Target, a bacterial TRASH domain-containing protein: MITDPVCGKRINRGKAHAVVEHEGVAYSLCCPLCQAEFERNPRTYAKPALGEKARKKPDRHPYRGQ

Starting binder, a nanobody (VHH): QVKLEESGGGLVQAGRSLRLSCAASEHIENINMMGWFRQAPGKERESVAVISRRRPPPSYADSVKGRFTISRDNAKKTLYLQMNSLKPEDTAVYYCAAKDGLDPFGSSWGQGTQVTVSS

A model of the two together, with the target as the first chain:
């Protein structure tokens, strides 16, 4: 489960309407209304604890490259 | 599930104004999010304006800022989109949407109202 940062609803992973990246963190949005609100106001809603770190680790974990 | 019905579309000359209405089947003061979307022929649907209880200032697409105003009248259960200084680029079907608190994965949508702006 992951939390939509705009409405606070919990989302099963893989069931989000959209995933939006902001400053290295991926956020899941449950619907087009939440997506639009987040994209226009990321500083209001982007709390890293609500997201997942975007994948970009070639230097730190060479065996985990996918 | 809230039912939504748009009205107020039509054919207008560039530079003129229209006000779109979205009548809801239920009281709207407790709906967390409502908004207007539009879709021009051959293009993807885009967000125009969103109003949210959690963040009171409305948000707008850059292309409509300063020209369009979203508002609601809770007594009439109606969401409005005031569209001033219309341009041919605003030609689209306009849809009202509301986020139902019981359905975390969907929005309720109206059937749409056509706005056509002639040069």
């Amino acid at each position: 489960m992951i939390t939509d940062p705009v409405c606070g609803k919990r989302i099963n992973r893989g069931k989000a309407h959209a995933v939006v990246e902001h400053e290295g963190v991926a956020y899941s949005l449950c619907c087009p209304l939440c997506q639009a609100e987040f994209e226009r106001n990321p500083r209001t809603y982007a709390k890293p604890a609500l997201g997942e770190k975007a994948r970009k680790k070639p230097d730190r974990h060479p065996y985990r490259g996918q | 599930q809230v039912k939504l019905e748009e009205s107020g579309g039509g054919l207008v000359q560039a530079g003129r104004s229209l006000r779109l209405s979205c009548a809801a089947s239920e009281h709207i003061e407790n709906i967390n999010m409502m908004g207007w979307f539009r879709q021009a022929p051959g293009k993807e649907r885009e967000s125009v304006a969103v109003i949210s209880r959690r963040r009171p200032p409305p948000s707008y697409a850059d292309s409509v800022k300063g020209r369009f105003t979203i508002s609601r009248d809770n007594a009439k259960k109606t969401l409005y989109l005031q569209m001033n200084s219309l341009k041919p680029e605003d030609t689209a079907v306009y849809y009202c949407a509301a986020k139902d608190g019981l359905d975390p994965f969907g929005s309720s949508w109206g059937q749409g109202t056509q706005v056509t702006v002639s040069s």

Residues are numbered sequentially along each chain, not by an antibody scheme. The site centres on a helical stretch of the target that includes Pro32, Leu33, Cys34, Glu37 and Arg40, together with Tyr45, loop residues such as Val6, Cys7, Cys30 and Cys31, and a flank running from Lys9 to Lys15. In the starting complex, binder Met33, Phe37, Val50 and Ala97 surround target Leu33, CDR2 makes polar contacts around target Glu37, and binder Lys99 lies against the target cysteines.

All structures and changes in binding described here are computational predictions, and none has been confirmed by measurement. Each mutant is compared with its parent, the best design up to that point.

## Mutant 1: p.Ser107Val

Were the binder to take on p.Ser107Val, the predicted result would be an improvement in binding. This CDR3 serine only grazes target Cys31, Pro32 and Leu33, whereas valine packs against Cys31 and Leu33. A branched hydrocarbon probably suits this nonpolar patch better than a hydroxyl does. The mutant becomes the parent.

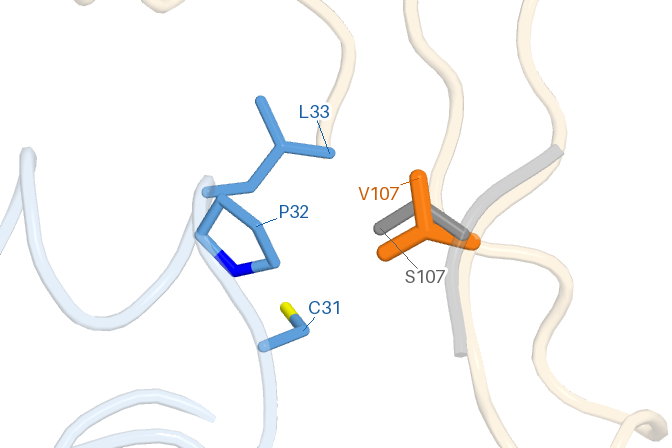
Binder p.Ser107Val beside target Cys31, Pro32 and Leu33, with the old side chain in gray, the new one in orange and target residues in blue. Throughout, dashed lines are the polar contacts of just the one model drawn; the text goes by what most predictions agree on, which may be fewer bonds.

## Mutant 2: p.Met33Phe, p.Val50Thr, p.Ser52Asp

Introducing p.Met33Phe in CDR1 with p.Val50Thr and p.Ser52Asp in CDR2 is expected to lower binding sharply. Phe33 lacks methionine's contact with target Val6, the more polar Thr50 loosens from target Leu33, and Asp52 makes no lasting contact, perhaps repelled by target Glu37. Binder Arg54 and Arg55 also lose hydrogen bonds. No single substitution can be blamed, and the parent is kept.

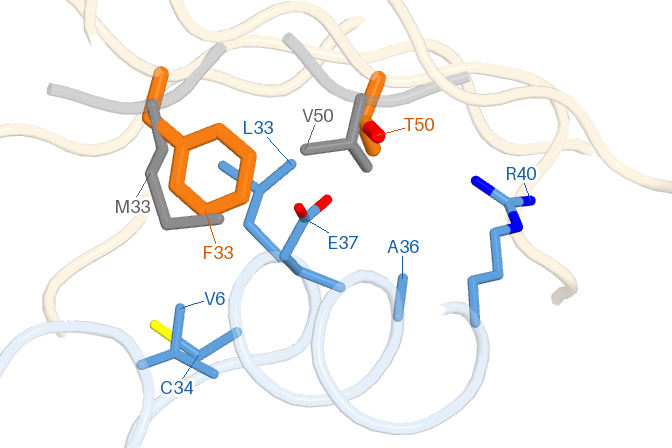
Binder p.Met33Phe and p.Val50Thr with target Val6, Leu33, Cys34 and Glu37.

## Mutant 3: p.Ser59Asp

Calculations indicate that p.Ser59Asp disfavors complex formation. In CDR2, Ser59 hydrogen-bonds to target Glu37 and rests against Arg40. Aspartate keeps the Arg40 contact and bonds to target Asn41, but places a negative charge beside Glu37. Trading a hydrogen bond for repulsion is the likely cost, and serine stays.

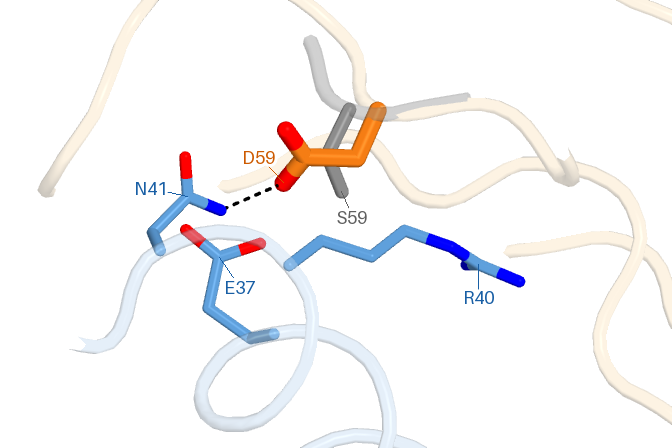
Binder p.Ser59Asp among target Glu37, Arg40 and Asn41.

## Mutant 4: p.Gly35Ser, p.Ser59Lys, p.Phe105Leu

Were the binder to acquire p.Gly35Ser, p.Ser59Lys and p.Phe105Leu, the modelled result would be a large loss of binding. In the parent, Gly35 in CDR1 and Phe105 in CDR3 only brush target Leu33 and Cys30, respectively, while Ser59 bonds to target Glu37. The mutant cannot be placed reliably on the target, so its contacts offer no explanation. It is set aside.

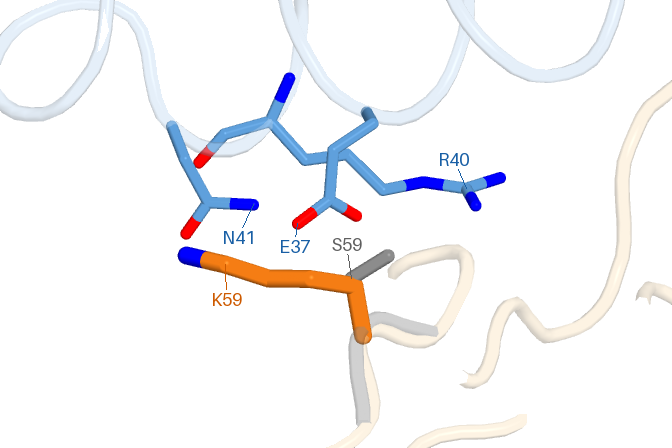
Binder p.Ser59Lys, laid onto the parent's pose, near target Glu37, Arg40 and Asn41.

## Mutant 5: p.Ser52Asn, p.Ser59Glu

Introducing p.Ser52Asn and p.Ser59Glu is predicted to lower binding. Asn52 stays as marginal as the serine it replaces, while Glu59 gives up target Glu37 and Arg40 for Asn41. Binder Arg55 loses its hold on Asn41, and binder Arg54 its bond to the target Val6 backbone. An acid near Glu37 may again be at fault, although the pair is not separated. The parent stands.

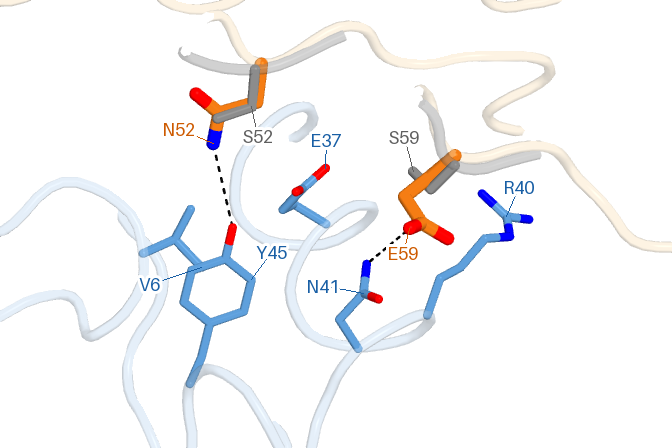
Binder p.Ser59Glu and p.Ser52Asn with target Val6, Glu37, Arg40, Asn41 and Tyr45.

## Mutant 6: p.Val50Ala

By calculation, p.Val50Ala disfavors association with the target. Valine leans on target Leu33, whereas alanine only skims Glu37 and Arg40. Binder Met33 also parts from target Val6 and Cys34, and target Arg40 loses a backbone hydrogen bond from binder Ser47 while gaining a bond from Ser59. The smaller side chain probably leaves the interface underfilled, and valine is retained.

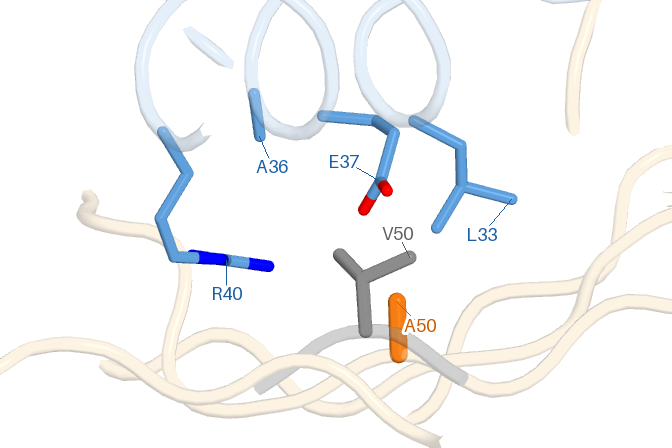
Binder p.Val50Ala facing target Leu33, Ala36, Glu37 and Arg40.

## Mutant 7: p.Asn32Asp, p.Ser52Arg

With p.Asn32Asp and p.Ser52Arg, the binder would show improved predicted binding. Where Ser52 hardly reaches the target, the long arginine packs along Glu37 and hydrogen-bonds to Tyr45 and the Val6 backbone, taking over the latter from binder Arg54. Packing against Glu37 also shifts from binder Met33 to Val50. Position 32 in CDR1 makes no stable contact in either form, so arginine is the likelier contributor, though it is not tested alone. Both substitutions enter the parent.

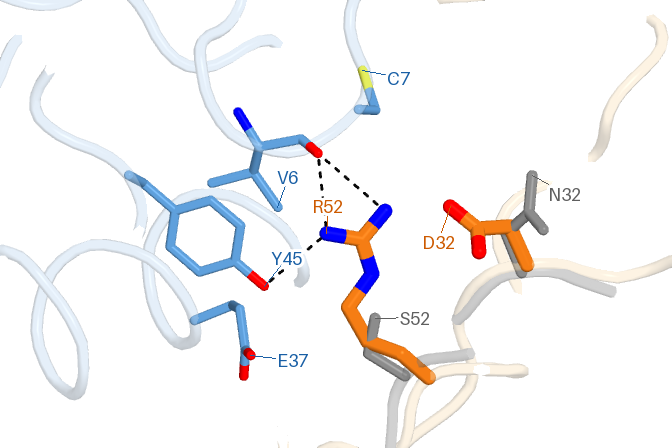
Binder p.Ser52Arg and p.Asn32Asp with target Val6, Cys7, Glu37 and Tyr45.

## Mutant 8: p.Met33Ala

Introducing p.Met33Ala is expected to weaken binding greatly. Methionine contacts target Leu33 and Cys34, but alanine reaches only Leu33. Binder Arg52 trades its bonds to target Val6 and Tyr45 for a salt bridge with Glu37, which in turn loses its bond to binder Ser59. Bulk at binder position 33 thus appears to support the neighboring polar network. The parent is unchanged.

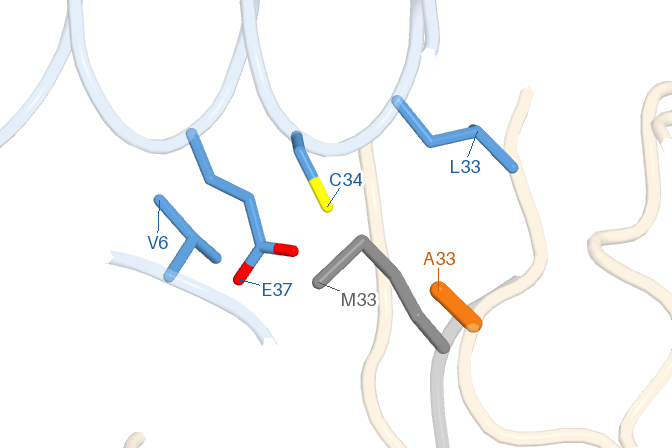
Binder p.Met33Ala against target Val6, Leu33, Cys34 and Glu37.

## Mutant 9: p.Val50Ile, p.Val107Tyr

Calculations indicate that p.Val50Ile with p.Val107Tyr disfavors the complex. Ile50 adds target Ala36 to valine's contacts with Leu33 and Glu37, while Tyr107 keeps target Cys31 but moves from Leu33 to Pro32. Binder Met33 and Lys99 gain contacts too, so more touching does not guarantee a better fit. Either larger side chain may crowd the target helix, and neither is adopted.

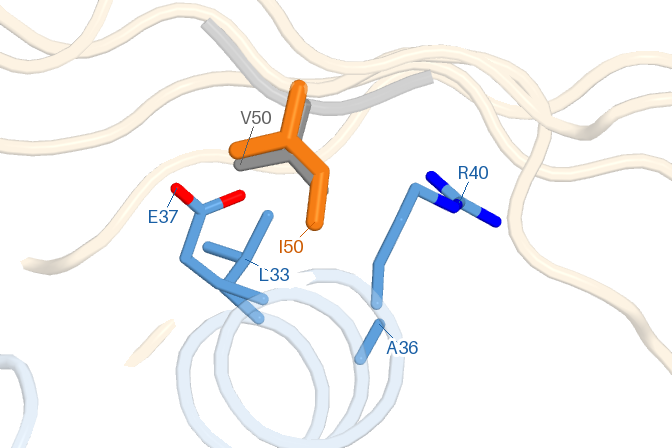
Binder p.Val50Ile beside target Leu33, Ala36, Glu37 and Arg40.

## Mutant 10: p.Gly35Gln

Were the binder to take on p.Gly35Gln, the computed result would be a severe loss of binding. Glycine scarcely meets target Leu33, whereas glutamine packs against it and bonds to its backbone. However, binder Phe37, Val50 and Arg52 lose their packing against target Pro32, Leu33 and Glu37, respectively. The new side chain probably takes up room that the helix needs, and glycine stays.

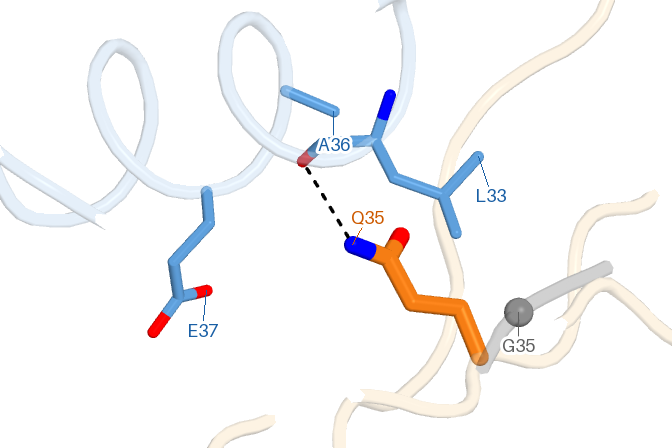
Binder p.Gly35Gln with target Leu33, Ala36 and Glu37.

## Mutant 11: p.Pro104Leu, p.Phe105Ser

Introducing p.Pro104Leu and p.Phe105Ser in CDR3 is predicted to leave binding essentially intact. Pro104 rests on target Lys9 and Phe105 has no persistent partner, while both replacements touch Lys9 only lightly. This part of the loop seems to contribute little in the current parent, which is kept.

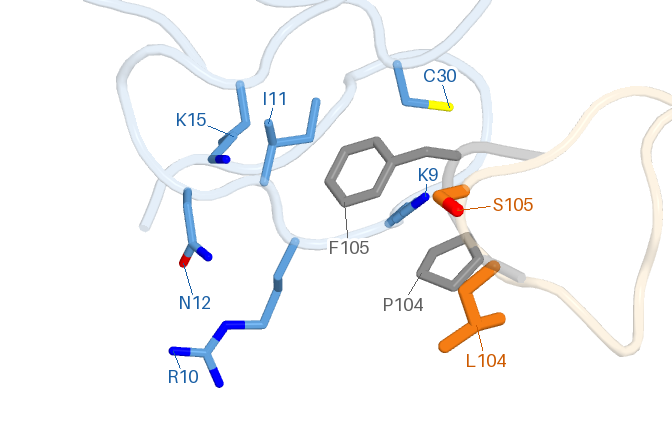
Binder p.Pro104Leu and p.Phe105Ser near target Lys9, Ile11, Lys15 and Cys30.

## Mutant 12: p.Met34Glu

In the calculations, p.Met34Glu disfavors complex formation. Either residue at this CDR1 position makes only glancing contact with target Leu33. Binder Met33 regains target Val6 and Glu37 as binder Val50 leaves Glu37, which does not clearly explain the result. Because this position usually points into the nanobody core, a buried charge may be responsible. Methionine is retained.

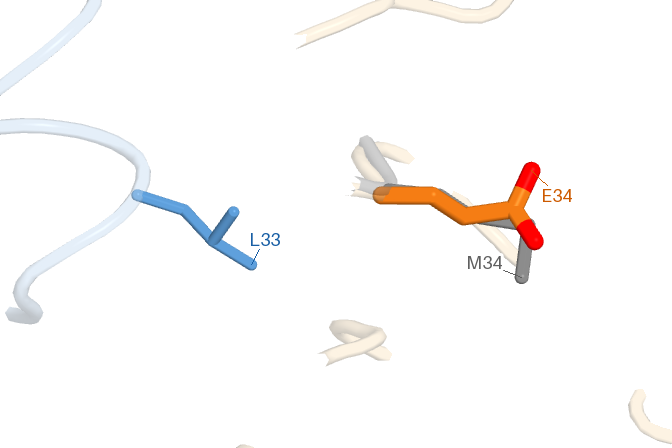
Binder p.Met34Glu and target Leu33.

## Mutant 13: p.Ser59Gln, p.Lys99Phe, p.Phe105Asp

Were the binder to carry p.Ser59Gln, p.Lys99Phe and p.Phe105Asp, a large loss of binding would be expected. The set removes both the serine that bonds to target Glu37 and the CDR3 lysine that lies across target Cys7, Cys31 and Cys34. No dependable bound arrangement emerges, so the cause is unresolved and the parent stands.

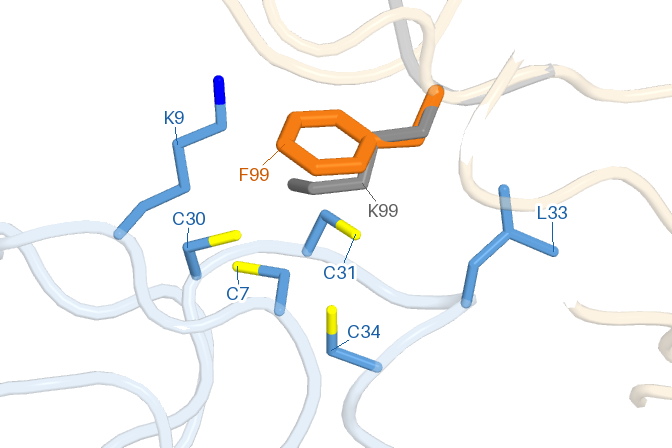
Binder p.Lys99Phe, superposed on the parent's pose, near target Cys7, Cys30, Cys31 and Cys34.

## Mutant 14: p.Met33Ala, p.Pro56Gly, p.Phe105Tyr

Introducing p.Met33Ala, p.Pro56Gly and p.Phe105Tyr is computed to lower binding steeply. Unlike phenylalanine, Tyr105 packs against target Ile11 and Lys15 and bonds to the Asn12 backbone. Yet Ala33 hardly reaches target Leu33, Gly56 in CDR2 loses proline's faint contacts, and binder Arg52 again releases target Val6 and Tyr45. The resemblance to mutant 8 points to alanine as the main liability. None of the three is carried forward from this mutant.

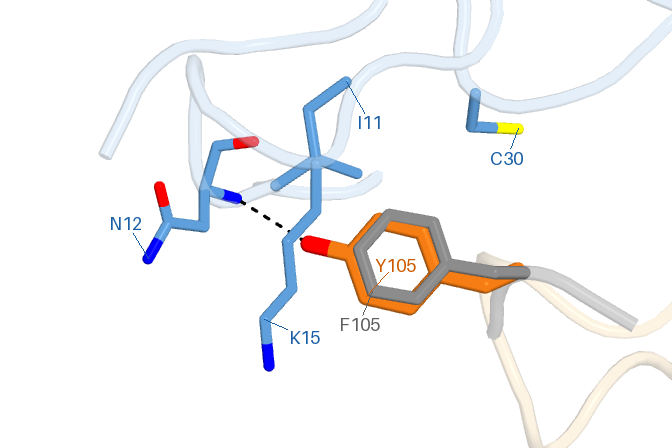
Binder p.Phe105Tyr, with the parent laid onto the mutant's pose, beside target Ile11, Asn12, Lys15 and Cys30.

## Mutant 15: p.Val50Met, p.Pro104Asn

Calculations indicate that p.Val50Met with p.Pro104Asn disfavors association. Met50 keeps target Leu33 but loses Glu37, while Asn104 preserves proline's contact with target Lys9. Since replacing Pro104 is tolerated in mutant 11, the long, flexible methionine is the more plausible cause, though it is not isolated. The parent is kept.

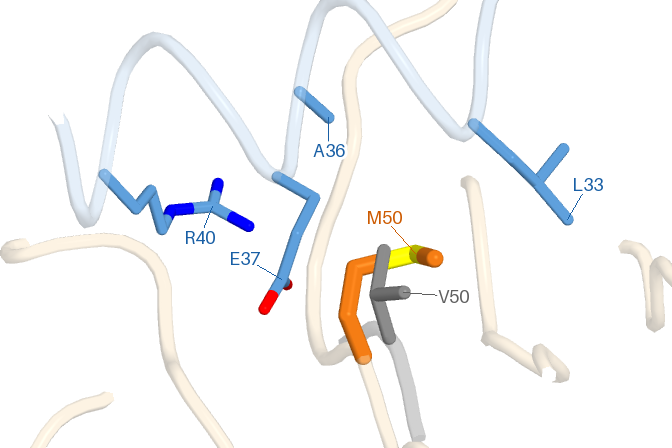
Binder p.Val50Met facing target Leu33, Ala36, Glu37 and Arg40.

## Mutant 16: p.Met33Ile, p.Gly101Arg, p.Phe105Tyr

Were the binder to take on p.Met33Ile, p.Gly101Arg and p.Phe105Tyr, the predicted result would be stronger binding. In place of the unengaged phenylalanine, Tyr105 lies against target Ile11, Lys15 and Cys30 and bonds to the Asn12 backbone, presumably through its hydroxyl. Binder Pro104 now reaches Ile11 too, while Arg101 in CDR3 adds only a light touch on target Lys9.

Ile33 holds target Leu33 but not Cys34, and binder Val50 slips off Leu33. Binder Arg52 nevertheless keeps its hydrogen bonds, suggesting that isoleucine supplies the bulk alanine lacks. Credit belongs to the set, which becomes the parent.

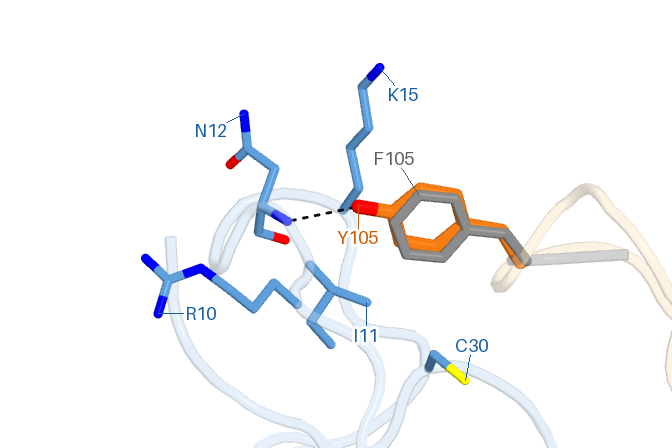
Binder p.Phe105Tyr with target Ile11, Asn12, Lys15 and Cys30.

## Mutant 17: p.Lys99Tyr, p.Arg101Lys

Introducing p.Lys99Tyr and p.Arg101Lys is expected to reduce binding. Tyr99 keeps target Cys7 and Cys31 but exchanges Cys34 for Cys30, and Lys101 settles on Cys7. Binder Pro104 loses target Lys9, and both it and Tyr105 lose target Ile11. The pair seems to draw CDR3 away from that strand and is not adopted.

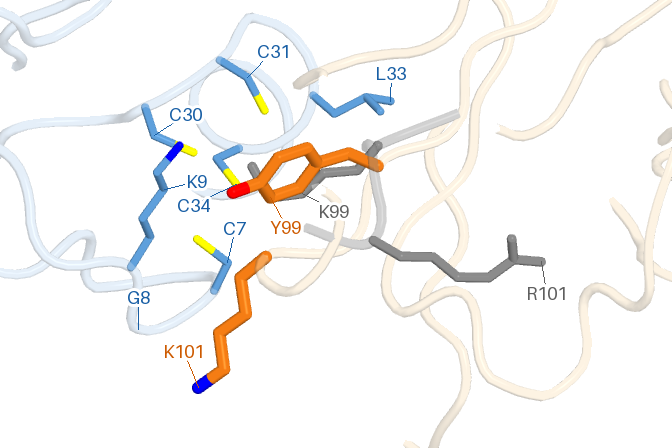
Binder p.Lys99Tyr and p.Arg101Lys with target Cys7, Lys9, Cys30, Cys31 and Cys34.

## Mutant 18: p.Ala98Asp, p.Pro104Gln

By calculation, p.Ala98Asp with p.Pro104Gln disfavors complex formation. Pro104 now packs against target Lys9, Ile11 and Cys30, whereas glutamine merely brushes Lys9. Position 98, at the base of CDR3, stays on the fringe of target Leu33. Either the lost packing or a poorly accommodated charge could account for the decline. The parent is unchanged.

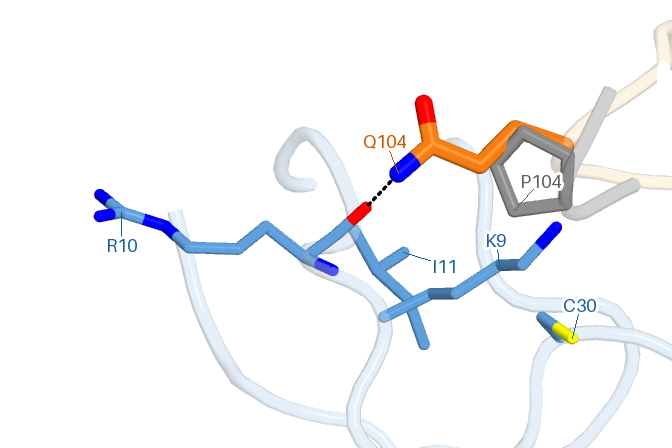
Binder p.Pro104Gln near target Lys9, Arg10, Ile11 and Cys30.

## Mutant 19: p.Arg52Ser, p.Ser59Trp

With p.Arg52Ser and p.Ser59Trp, the binder would suffer a large predicted loss of binding. The first removes the arginine spanning target Val6, Glu37 and Tyr45, and the second puts a bulky ring where serine meets target Glu37 and Arg40. The mutant has no trustworthy placement, so disruption of this network remains an inference. The parent is retained.

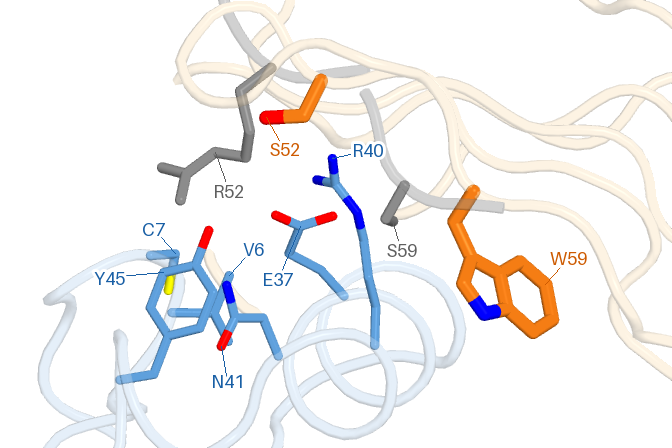
Binder p.Arg52Ser and p.Ser59Trp with target Val6, Glu37, Arg40 and Tyr45.

## The resulting design

The best design combines p.Asn32Asp, p.Met33Ile, p.Ser52Arg, p.Gly101Arg, p.Phe105Tyr and p.Ser107Val. It is predicted to bind far better than the starting nanobody, and its interface is modelled with confidence.

Final binder: QVKLEESGGGLVQAGRSLRLSCAASEHIENIDIMGWFRQAPGKERESVAVIRRRRPPPSYADSVKGRFTISRDNAKKTLYLQMNSLKPEDTAVYYCAAKDRLDPYGVSWGQGTQVTVSS

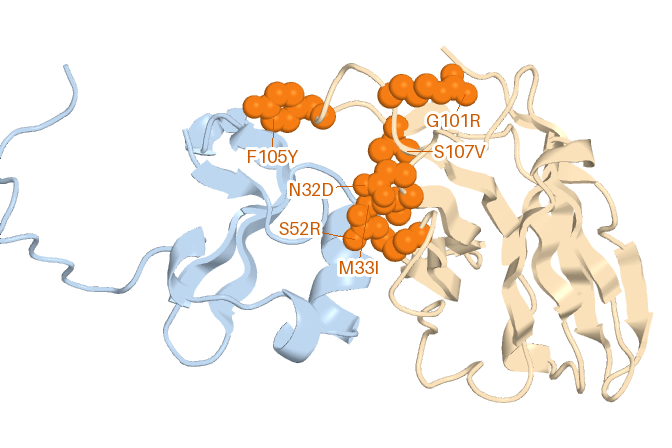
The whole final complex, with the target in pale blue, the binder in pale orange and side chains that differ from the start as orange spheres.

Around target Pro32 and Leu33, the predictions favor a snug nonpolar cradle built from binder Ile33, Phe37, Ala97, Val107 and Trp109. Binder position 33 suits a substantial aliphatic side chain, methionine or isoleucine, while glycine at 35 appears to leave room for the helix. Valine is preferred at 107 and also at 50, although only alanine is tested alone at the latter.

Around target Glu37 and Arg40, they favor a long hydrogen-bond donor at binder position 52, where arginine reaches target Val6 and Tyr45, and a small hydroxyl at 59. Binder framework residues Ser47 and Tyr60 hold Arg40. In CDR3, the favored arrangement has Lys99 across the target cysteines, with Pro104 and Tyr105 covering target Ile11 and Cys30. Binder Asp32 and Arg101 have no demonstrated role.

The predictions argue most directly against alanine at binder positions 33 or 50, glutamine at 35, and acids at 34 or 59. Every mutant that replaces binder Ser59 or Lys99 also fares worse, though mostly alongside other substitutions. New contacts that come at the expense of the cradle or the CDR2 hydrogen bonds are generally disfavored.